Shaping an antibody interface against a LytTR family regulator

The starting design is an antibody Fv that sits on the loops and a neighbouring helix of a LytTR family transcriptional regulator from Oenococcus sicerae. All structures and binding effects here are computed predictions, not measurements.

Target: MKIEFQKNLQLADDEISIVVQAAKKTLEVSHLIDYLAKFGQNHADILPIKSDDRILMVRAATIIKVEVGRNSLMVYSTQDNFSVNERLYKFKERFDQDNFIQISKSTMINIDHLLSLEDSFSGTMTAILTGQIKANVSRKYLADLAKRLGL

Starting design: VH: EVQLVESGGALVQPGRSLRLSCAASGFTLSDYIMHWVRQAPGKGLEWVSGIGAKIPITGYADSVKGRFTISRDNAKNSLYLQVNSLRAEDTALYYCVKINIEKLPGGLRVFVMDYWGQGTLVTVSS VL: DIVMTQFPLSLPVTPGEPASISCRSSQSLVEGDGDNSLDWYLQKPGQSPQLLIYLVSERFSGVPDRFSGSGSGTDFTLKISRVEAEDVGVYYCMQVYRRPTFGQGTRLEIK

Co-folded model of the target and the binder:
């Protein structure tokens, strides 16, 4: 198997084009294409998170809500909840910003886990998330959330 | 220039119906949350109803729920309040209110009720 | 619904002197960030209400700095450091923690 890099100035700076060339589309070629598709998806979605003396590898899609606690962030996920010793704004920088939005001074949510909003008329709201997890949307953050959701 | 012009207020008997209108100009009405707020003669302010922007979710005060219906016509850039089964206590000046966004330090934004029309008077009297 | 209670209901003031208007809510207006969802309006004679202050203490654009707001939880105050003739009217507090509700109003008059 030969692998080459080719510069293509017609592509955007963050764009990669992969062409798999073979005499036939065998089962092995199909598995390779599947692997390359997963590589792009999995690599973009995994977050390395430092916790004490170790690094946790967390899939961004599993994160529901991140909330500032007393001394750390509390991360709520579809699997486990865990603590992170980081500032919320630093932790947010590590995400795809299209999926994550801050809803209060102390709370960020993954909009892919947003199920509903309650009390929509010029006040604070309650967001209902996956697993019946609740989050309060502060008045200062409601306008941006509404815009993001097309409301 | 933003303008809100209410109309449709009248003197009517109890049990009758009216359709209040609010003609908007200087902005696209469906881009904003809109409210109706009323003020009985010599009394204070009471929120009546609201309608969402792009998605027109509606809400009502308990005192009017089931009798009043808020709606809009985007082609006419107009907000409406259908007021049915009118009672003496519904006598009021009815304001159309545009919800705007105020910018705060740090890039934060807040909804506020900052632009009010002149109102249209509904009088319910036997 | 959250009941808003204002006092005094009538406030005669000598021009140039300070004025203070109180507003009390039937429940706390503190949201998760510590902010309070309370706004103040002025309705001048023959006019529609105009926004003065939002989020307890933020002056709306064009509002003179003699207007200030303070308070937290259930108790809020609007202060006018030096009342002018143009300040005559009815002042309303309003909460937007839930569905909007207004106080009954405080009528400010010049002695």
């Amino acid at each position: 198997m030969k692998i080459e890099f080719q510069k293509n100035l017609q592509l955007a700076d963050d764009e990669i084009s992969i062409v798999v060339q073979a005499a036939k589309k065998t089962l092995e070629v199909s598995h390779l294409i599947d692997y390359l598709a997963k590589f792009g998806q999995n690599h973009a979605d995994i977050l390395p998170i430092k916790s004490d003396d170790r690094i946790l590898m967390v899939r961004a899609a599993t994160i529901i809500k991140v909330e500032v606690g007393r001394n750390s962030l509390m991360v709520y996920s579809t699997q486990d909840n865990f603590s992170v010793n980081e500032r919320l704004y630093k932790f947010k920088e590590r995400f795809d910003q299209d999926n994550f939005i801050q809803i209060s001074k102390s709370t960020m949510i993954n909009i892919d886990h947003l199920l509903s909003l309650e009390d929509s008329f010029s006040g604070t709201m309650t967001a209902i998330l996956t697993g019946q997890i609740k989050a309060n949307v502060s008045r200062k953050y409601l306008a941006d959330l509404a815009k993001r959701l097309g409301l | 220039e933003v303008q809100l012009v209410e109309s449709g207020g009248a003197l009517v008997q109890p049990g009758r119906s009216l359709r209040l209108s609010c003609a908007a100009s200087g902005f696209t009405l469906s881009d904003y949350i809109m409210h109706w707020v009323r003020q009985a003669p010599g009394k204070g302010l009471e929120w009546v109803s609201g309608i969402g922007a792009k998605i027109p979710i509606t809400g009502y005060a308990d005192s009017v729920k089931g009798r009043f219906t808020i709606s809009r016509d985007n082609a006419k850039n107009s907000l409406y309040l259908q007021v049915n089964s009118l009672r003496a206590e519904d006598t009021a000046l009815y304001y159309c209110v545009k919800i705007n966004i105020e910018k705060l330090p740090g890039g934060l934004r807040v909804f506020v009720m900052d632009y009010w029309g002149q109102g249209t008077l509904v009088t319910v009297s036997s | 619904d959250i009941v808003m209670t204002q006092f005094p209901l009538s406030l005669p003031v000598t021009p140039g002197e300070p004025a203070s208007i109180s507003c009390r809510s039937s429940q706390s207006l503190v949201e998760g960030d510590g902010d309070n969802s309370l706004d103040w309006y002025l309705q001048k004679p023959g006019q529609s209400p105009q926004l003065l202050i939002y989020l307890v203490s933020e002056r709306f654009s064009g509002v003179p700095d003699r207007f200030s707001g303070s308070g937290s939880g259930t108790d809020f105050t609007l202060k006018i450091s030096r009342v002018e003739a143009e300040d005559v009217g009815v002042y309303y507090c309003m909460q937007v923690y839930r569905r909007p509700t207004f106080g009954q109003g405080t009528r400010l008059e010049i002695k």

Numbering runs sequentially along each chain. Binder residues are marked heavy or light, and unmarked residues belong to the target.

The interface centres on the basic pair R139 and K140. Light D39 forms a salt bridge with R139 and light D35 with K140, while light L55 and CDR-H3 pack around both. Light E31 and light D33 hydrogen-bond to S138. Elsewhere, heavy I33 rests on F121 and CDR-H2 meets L151.

Adding light G32V and light S37N should make binding tighter, by prediction. In CDR-L1, valine packs against N136 and S138 where glycine has no steady contact, and asparagine lies against R139, which serine only grazes. The added packing plausibly outweighs the loss of light E31's hydrogen bond to S138, though neither change is tested alone. This mutant becomes the working design.

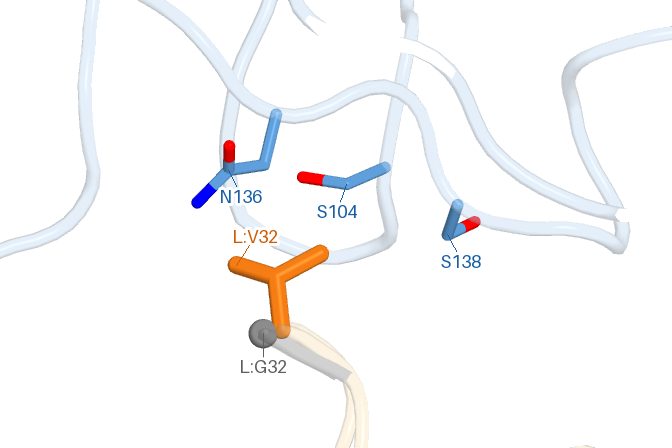
Light G32V beside S104, N136 and S138, with the old side chain gray, the new one orange and target residues blue. The close-ups each come from a single predicted structure, whose polar contacts are dashed; the text counts only contacts that most of the models share.

For light L55N with light R98N, the prediction is strongly affinity-reducing. The CDR-L2 leucine covers R139 and K140, whereas the CDR-L3 arginine only brushes F121 and S122. Losing the leucine's nonpolar surface may matter, but the mutant cannot be placed reliably on the target. Both changes are dropped.

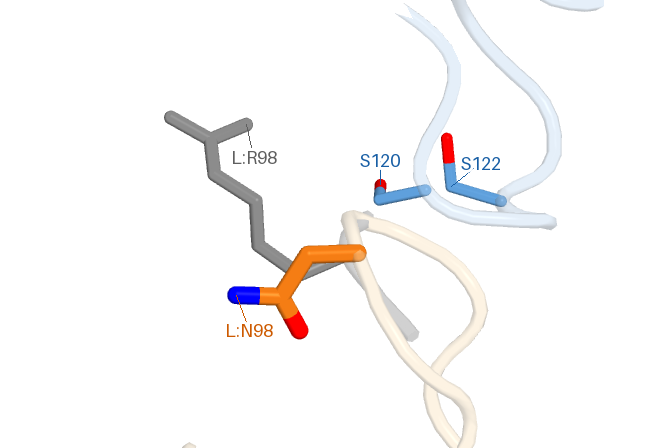
Light R98N near S120 and S122, overlaid on the working design's pose.

Light E31W and light D33N are predicted to render the binder far less potent at binding. The original CDR-L1 residues hydrogen-bond to the backbones of R139 and K105, respectively, and both touch S138. Tryptophan may crowd this polar patch, although no dependable pose emerges to show it. The working design stands.

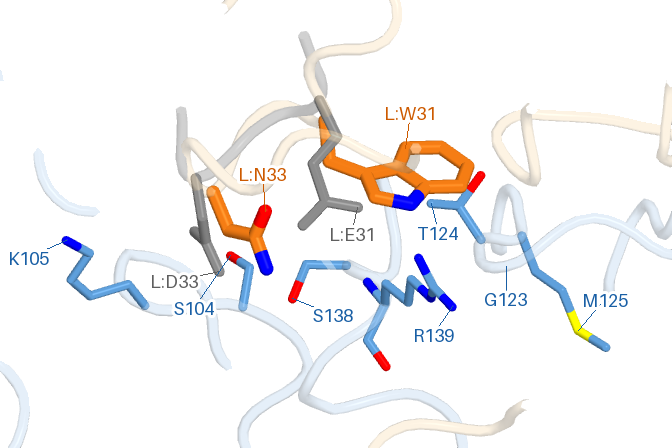
Light E31W and light D33N near K105, T124, S138 and R139, overlaid on the working design's pose.

Introducing heavy I55V and heavy R109K is expected to tighten binding. The smaller valine in CDR-H2 still touches L151. In CDR-H3, lysine keeps the salt bridge to D144, sheds arginine's close approach to the positive K147, and restores a backbone hydrogen bond to K140 seen in the starting design. Reduced repulsion may contribute, and both changes are carried forward.

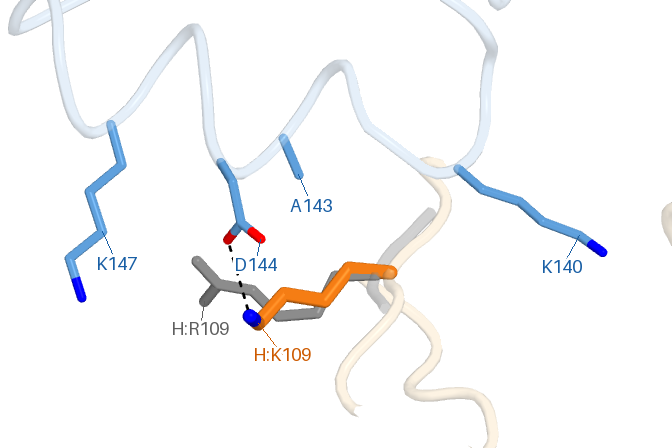
Heavy R109K with K140, A143, D144 and K147.

Light D33G with light L55F is computed to be affinity-reducing. Phenylalanine contacts R139 and K140 as leucine does, but glycine gives up aspartate's hydrogen bonds to S138 and the K105 backbone. That loss is a likely contributor, even with light E31 regaining its bond to S138. Neither change is kept.

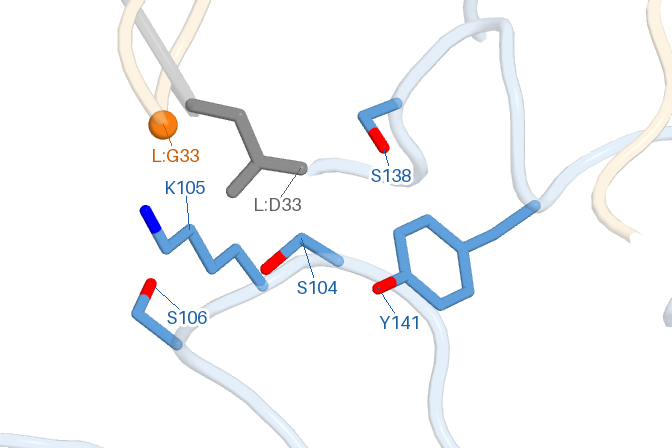
Light D33G with S104, K105 and S138.

Heavy H35A and heavy V110P render predicted binding far weaker. The CDR-H1 histidine only skims F121, while the CDR-H3 valine lies against R139 and K140. Proline could distort that central loop, but without a trustworthy pose this is conjecture. The pair is set aside.

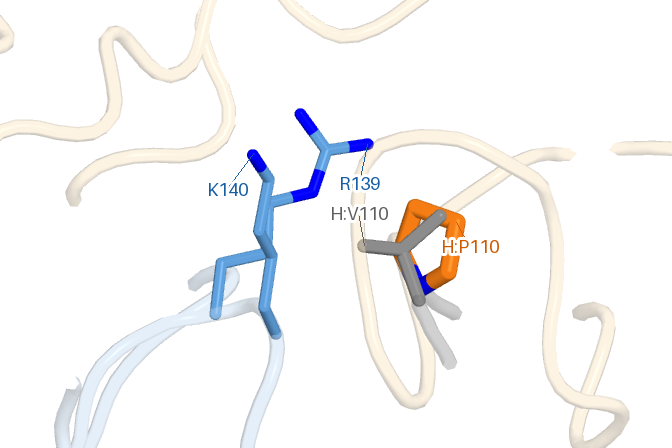
Heavy V110P near R139 and K140, overlaid on the working design's pose.

Adding heavy V55L and heavy V112W is expected to weaken binding greatly. Heavy V55 touches L151, and heavy V112 in CDR-H3 hardly reaches R139. Both replacements add bulk, perhaps more than fits, though the mutant's placement is too uncertain to tell. Both valines stay.

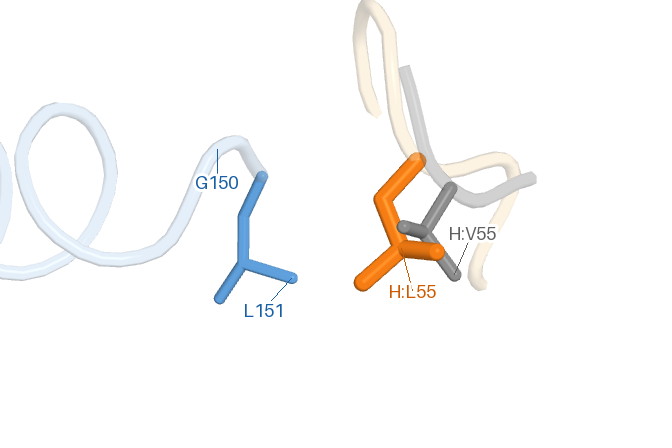
Heavy V55L near G150 and L151, overlaid on the working design's pose.

For heavy L108A, the prediction is roughly affinity-neutral. Alanine keeps this CDR-H3 position against K140 but no longer reaches Y141. Heavy K109 loses its backbone bond to K140, while the light Y97 backbone gains one to T124. The lost contacts seem either modest or compensated, and the working design retains leucine.

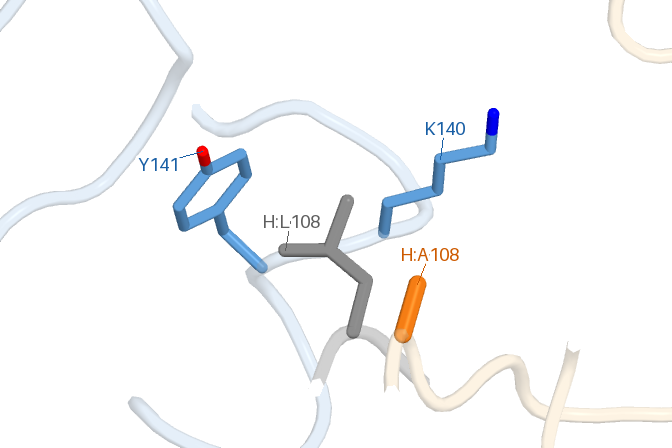
Heavy L108A with K140 and Y141.

Heavy V112D and light D33K are predicted to leave the binder much less potent at binding. One puts a charge at a nonpolar position on the fringe of R139. The other swaps a hydrogen-bonding aspartate for a positive side chain beside K105. Repulsion is plausible, but no reliable pose supports an explanation, and the mutant is discarded.

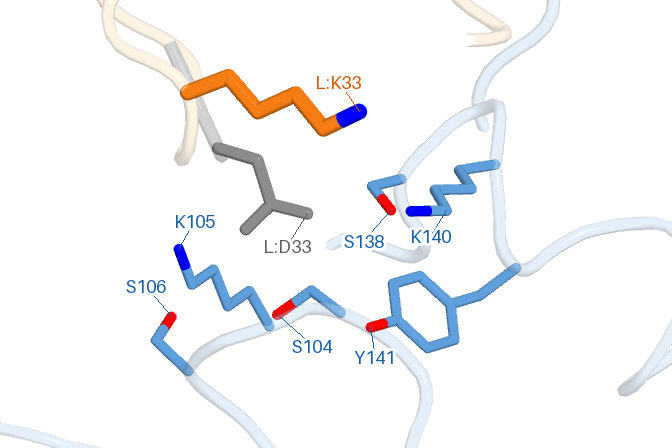
Light D33K with K105, S138 and K140.

Introducing heavy L108V and light V32P should weaken modelled binding. Valine holds K140 but loses Y141, and proline holds N136 but loses S138. Heavy L104 also slips off K140, and light D33 stops packing against S138. Since alanine is tolerated at heavy 108, suspicion leans toward the proline, without proof. Neither is retained.

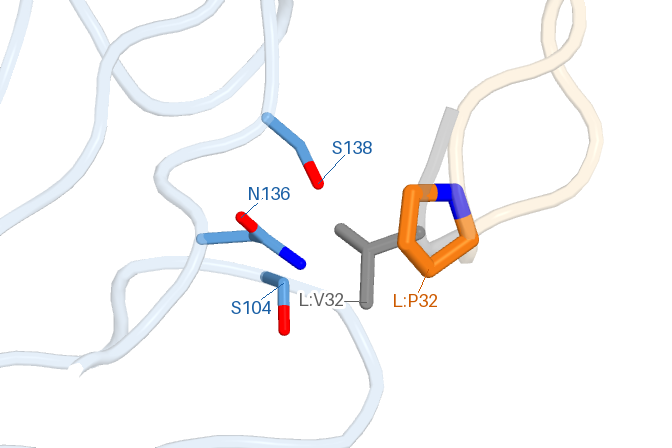
Light V32P with S104, N136 and S138.

Light D33Q is computed to be about affinity-neutral. Glutamine loses contact with S104 but preserves the hydrogen bonds to S138 and the K105 backbone, and CDR-L3 gains backbone bonds to T124 and S122. Hydrogen bonding therefore seems more important here than negative charge. The working design keeps aspartate.

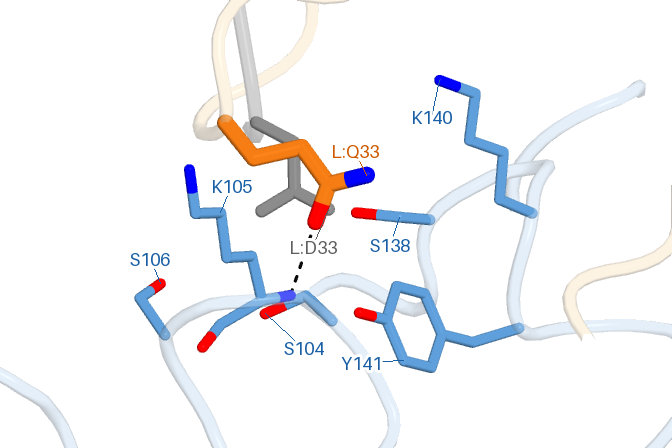
Light D33Q with S104, K105 and S138.

Light N37W and light P100L render predicted binding much weaker. Tryptophan touches K140 as well as R139, while the CDR-L3 leucine trades a glancing contact with F121 for one with S122. R139 gains polar contacts with the light chain but loses heavy V110's packing and heavy F111's backbone hydrogen bond. The large ring may disturb how R139 sits between the chains. Both changes are dropped.

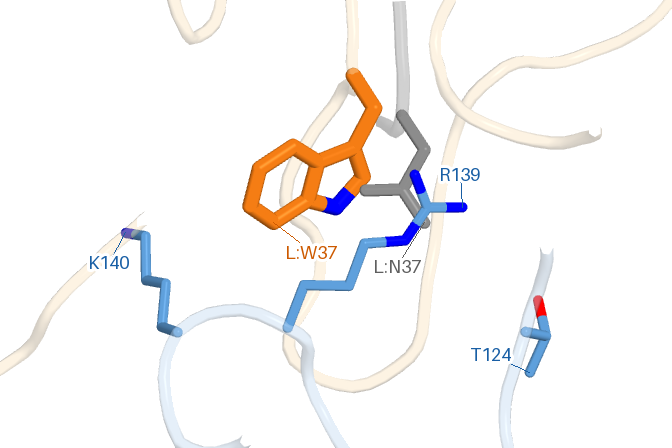
Light N37W with T124, R139 and K140.

Adding heavy I57E and light L55Y is expected to make binding far weaker. Glutamate in CDR-H2 still meets F121, but a charge suits that ring less well than isoleucine does. Tyrosine keeps R139 and loses K140, and light E31's bond to the R139 backbone disappears. Either change could be responsible, and neither is kept.

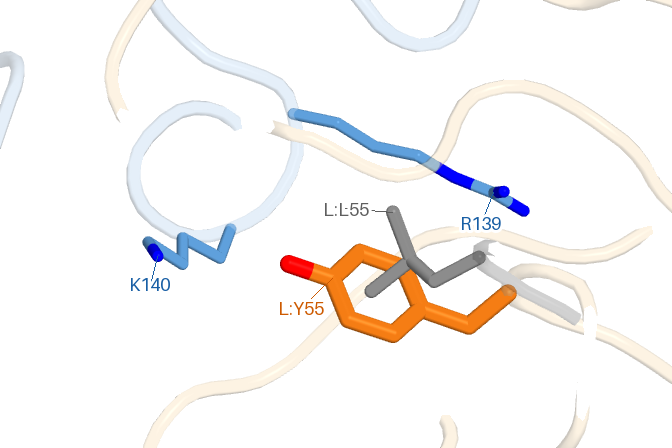
Light L55Y with R139 and K140.

For heavy G52Y, the prediction is affinity-enhancing. Glycine in CDR-H2 scarcely reaches F121, whereas tyrosine packs against S120, F121 and L151 and hydrogen-bonds to the F121 backbone. Light R99 also gains hydrogen bonds to S120, and light Y97 to T124. The ring appears to fill an open space beside nonpolar residues while offering a polar tip. This change joins the working design.

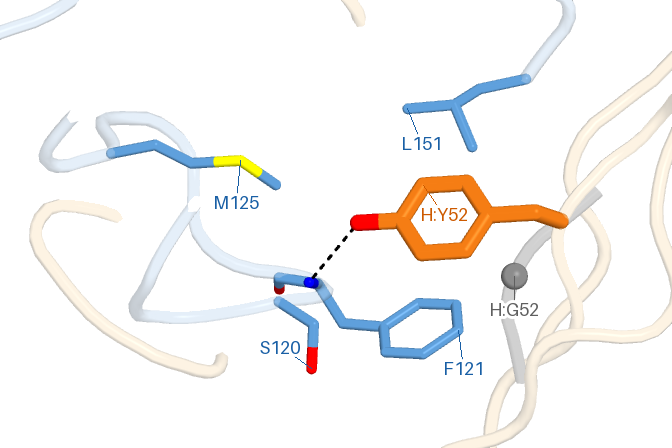
Heavy G52Y with S120, F121, M125 and L151.

Heavy F111P and light L55P are predicted to render the binder far less potent at binding. The CDR-H3 proline keeps the backbone bond to R139 but loses phenylalanine's packing on the helix at L142, A143 and A146. The light-chain proline nearly lets go of R139. New CDR-H2 backbone bonds to L151 apparently cannot replace that nonpolar contact, and the working design is unchanged.

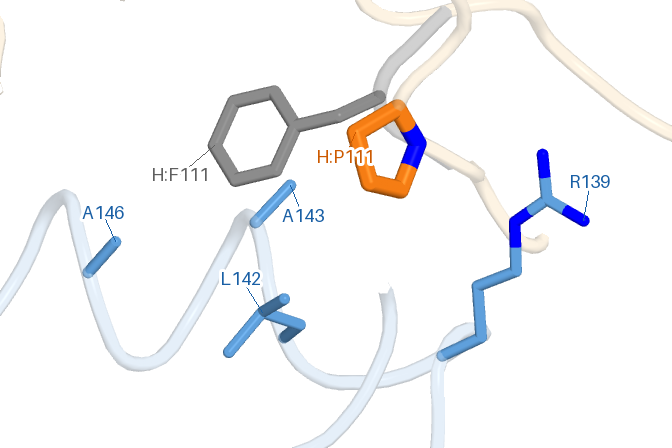
Heavy F111P with R139, L142, A143 and A146.

Introducing heavy G59I and light L38K should weaken computed binding. Isoleucine in CDR-H2 gains packing against F121, but heavy W47 loses it, and heavy Y52 loses both its S120 contact and its bond to the F121 backbone. Light 38 in CDR-L1 remains at the edge of R139, now with a like charge. Crowding or repulsion could explain the result, and the pair is left out.

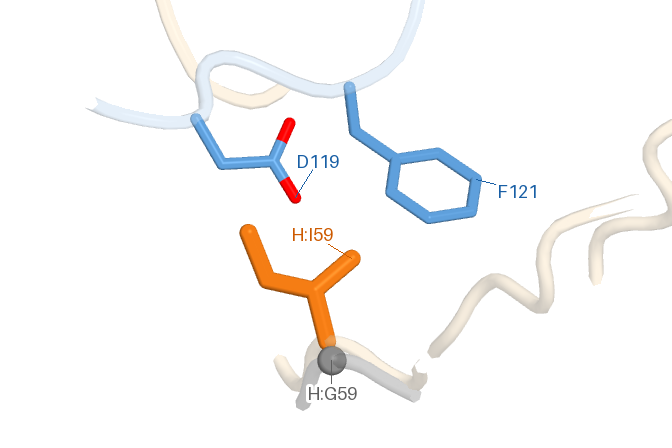
Heavy G59I with D119 and F121.

The best design overall carries light G32V, light S37N, heavy I55V, heavy R109K and heavy G52Y. It is predicted to bind far better than the start, with a confidently modelled interface.

Final design: VH: EVQLVESGGALVQPGRSLRLSCAASGFTLSDYIMHWVRQAPGKGLEWVSGIYAKVPITGYADSVKGRFTISRDNAKNSLYLQVNSLRAEDTALYYCVKINIEKLPGGLKVFVMDYWGQGTLVTVSS VL: DIVMTQFPLSLPVTPGEPASISCRSSQSLVEVDGDNNLDWYLQKPGQSPQLLIYLVSERFSGVPDRFSGSGSGTDFTLKISRVEAEDVGVYYCMQVYRRPTFGQGTRLEIK

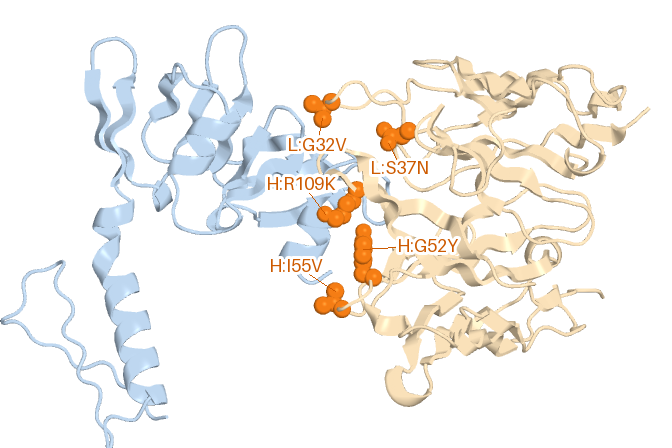
The final complex, with the target pale blue, the binder pale orange and side chains that differ from the start as orange spheres.

The predictions favor a binder that encloses R139 and K140 with acids at light 35 and 39 and compact nonpolar side chains at light 55 and heavy 110. Near S138, they favor valine at light 32, glutamate at light 31 and a hydrogen-bonding residue at light 33, either aspartate or glutamine. Along the helix, they favor phenylalanine at heavy 111 and lysine at heavy 109, facing D144. The clearest individual gain is tyrosine at heavy 52, against F121 and L151, while heavy 108 tolerates alanine.

The cautions are less certain, because they all come from paired changes. The predictions disfavor new prolines in the contact loops, bulky rings crowded around R139, positive charge beside K105 or R139, and charge or further bulk in the cluster around F121.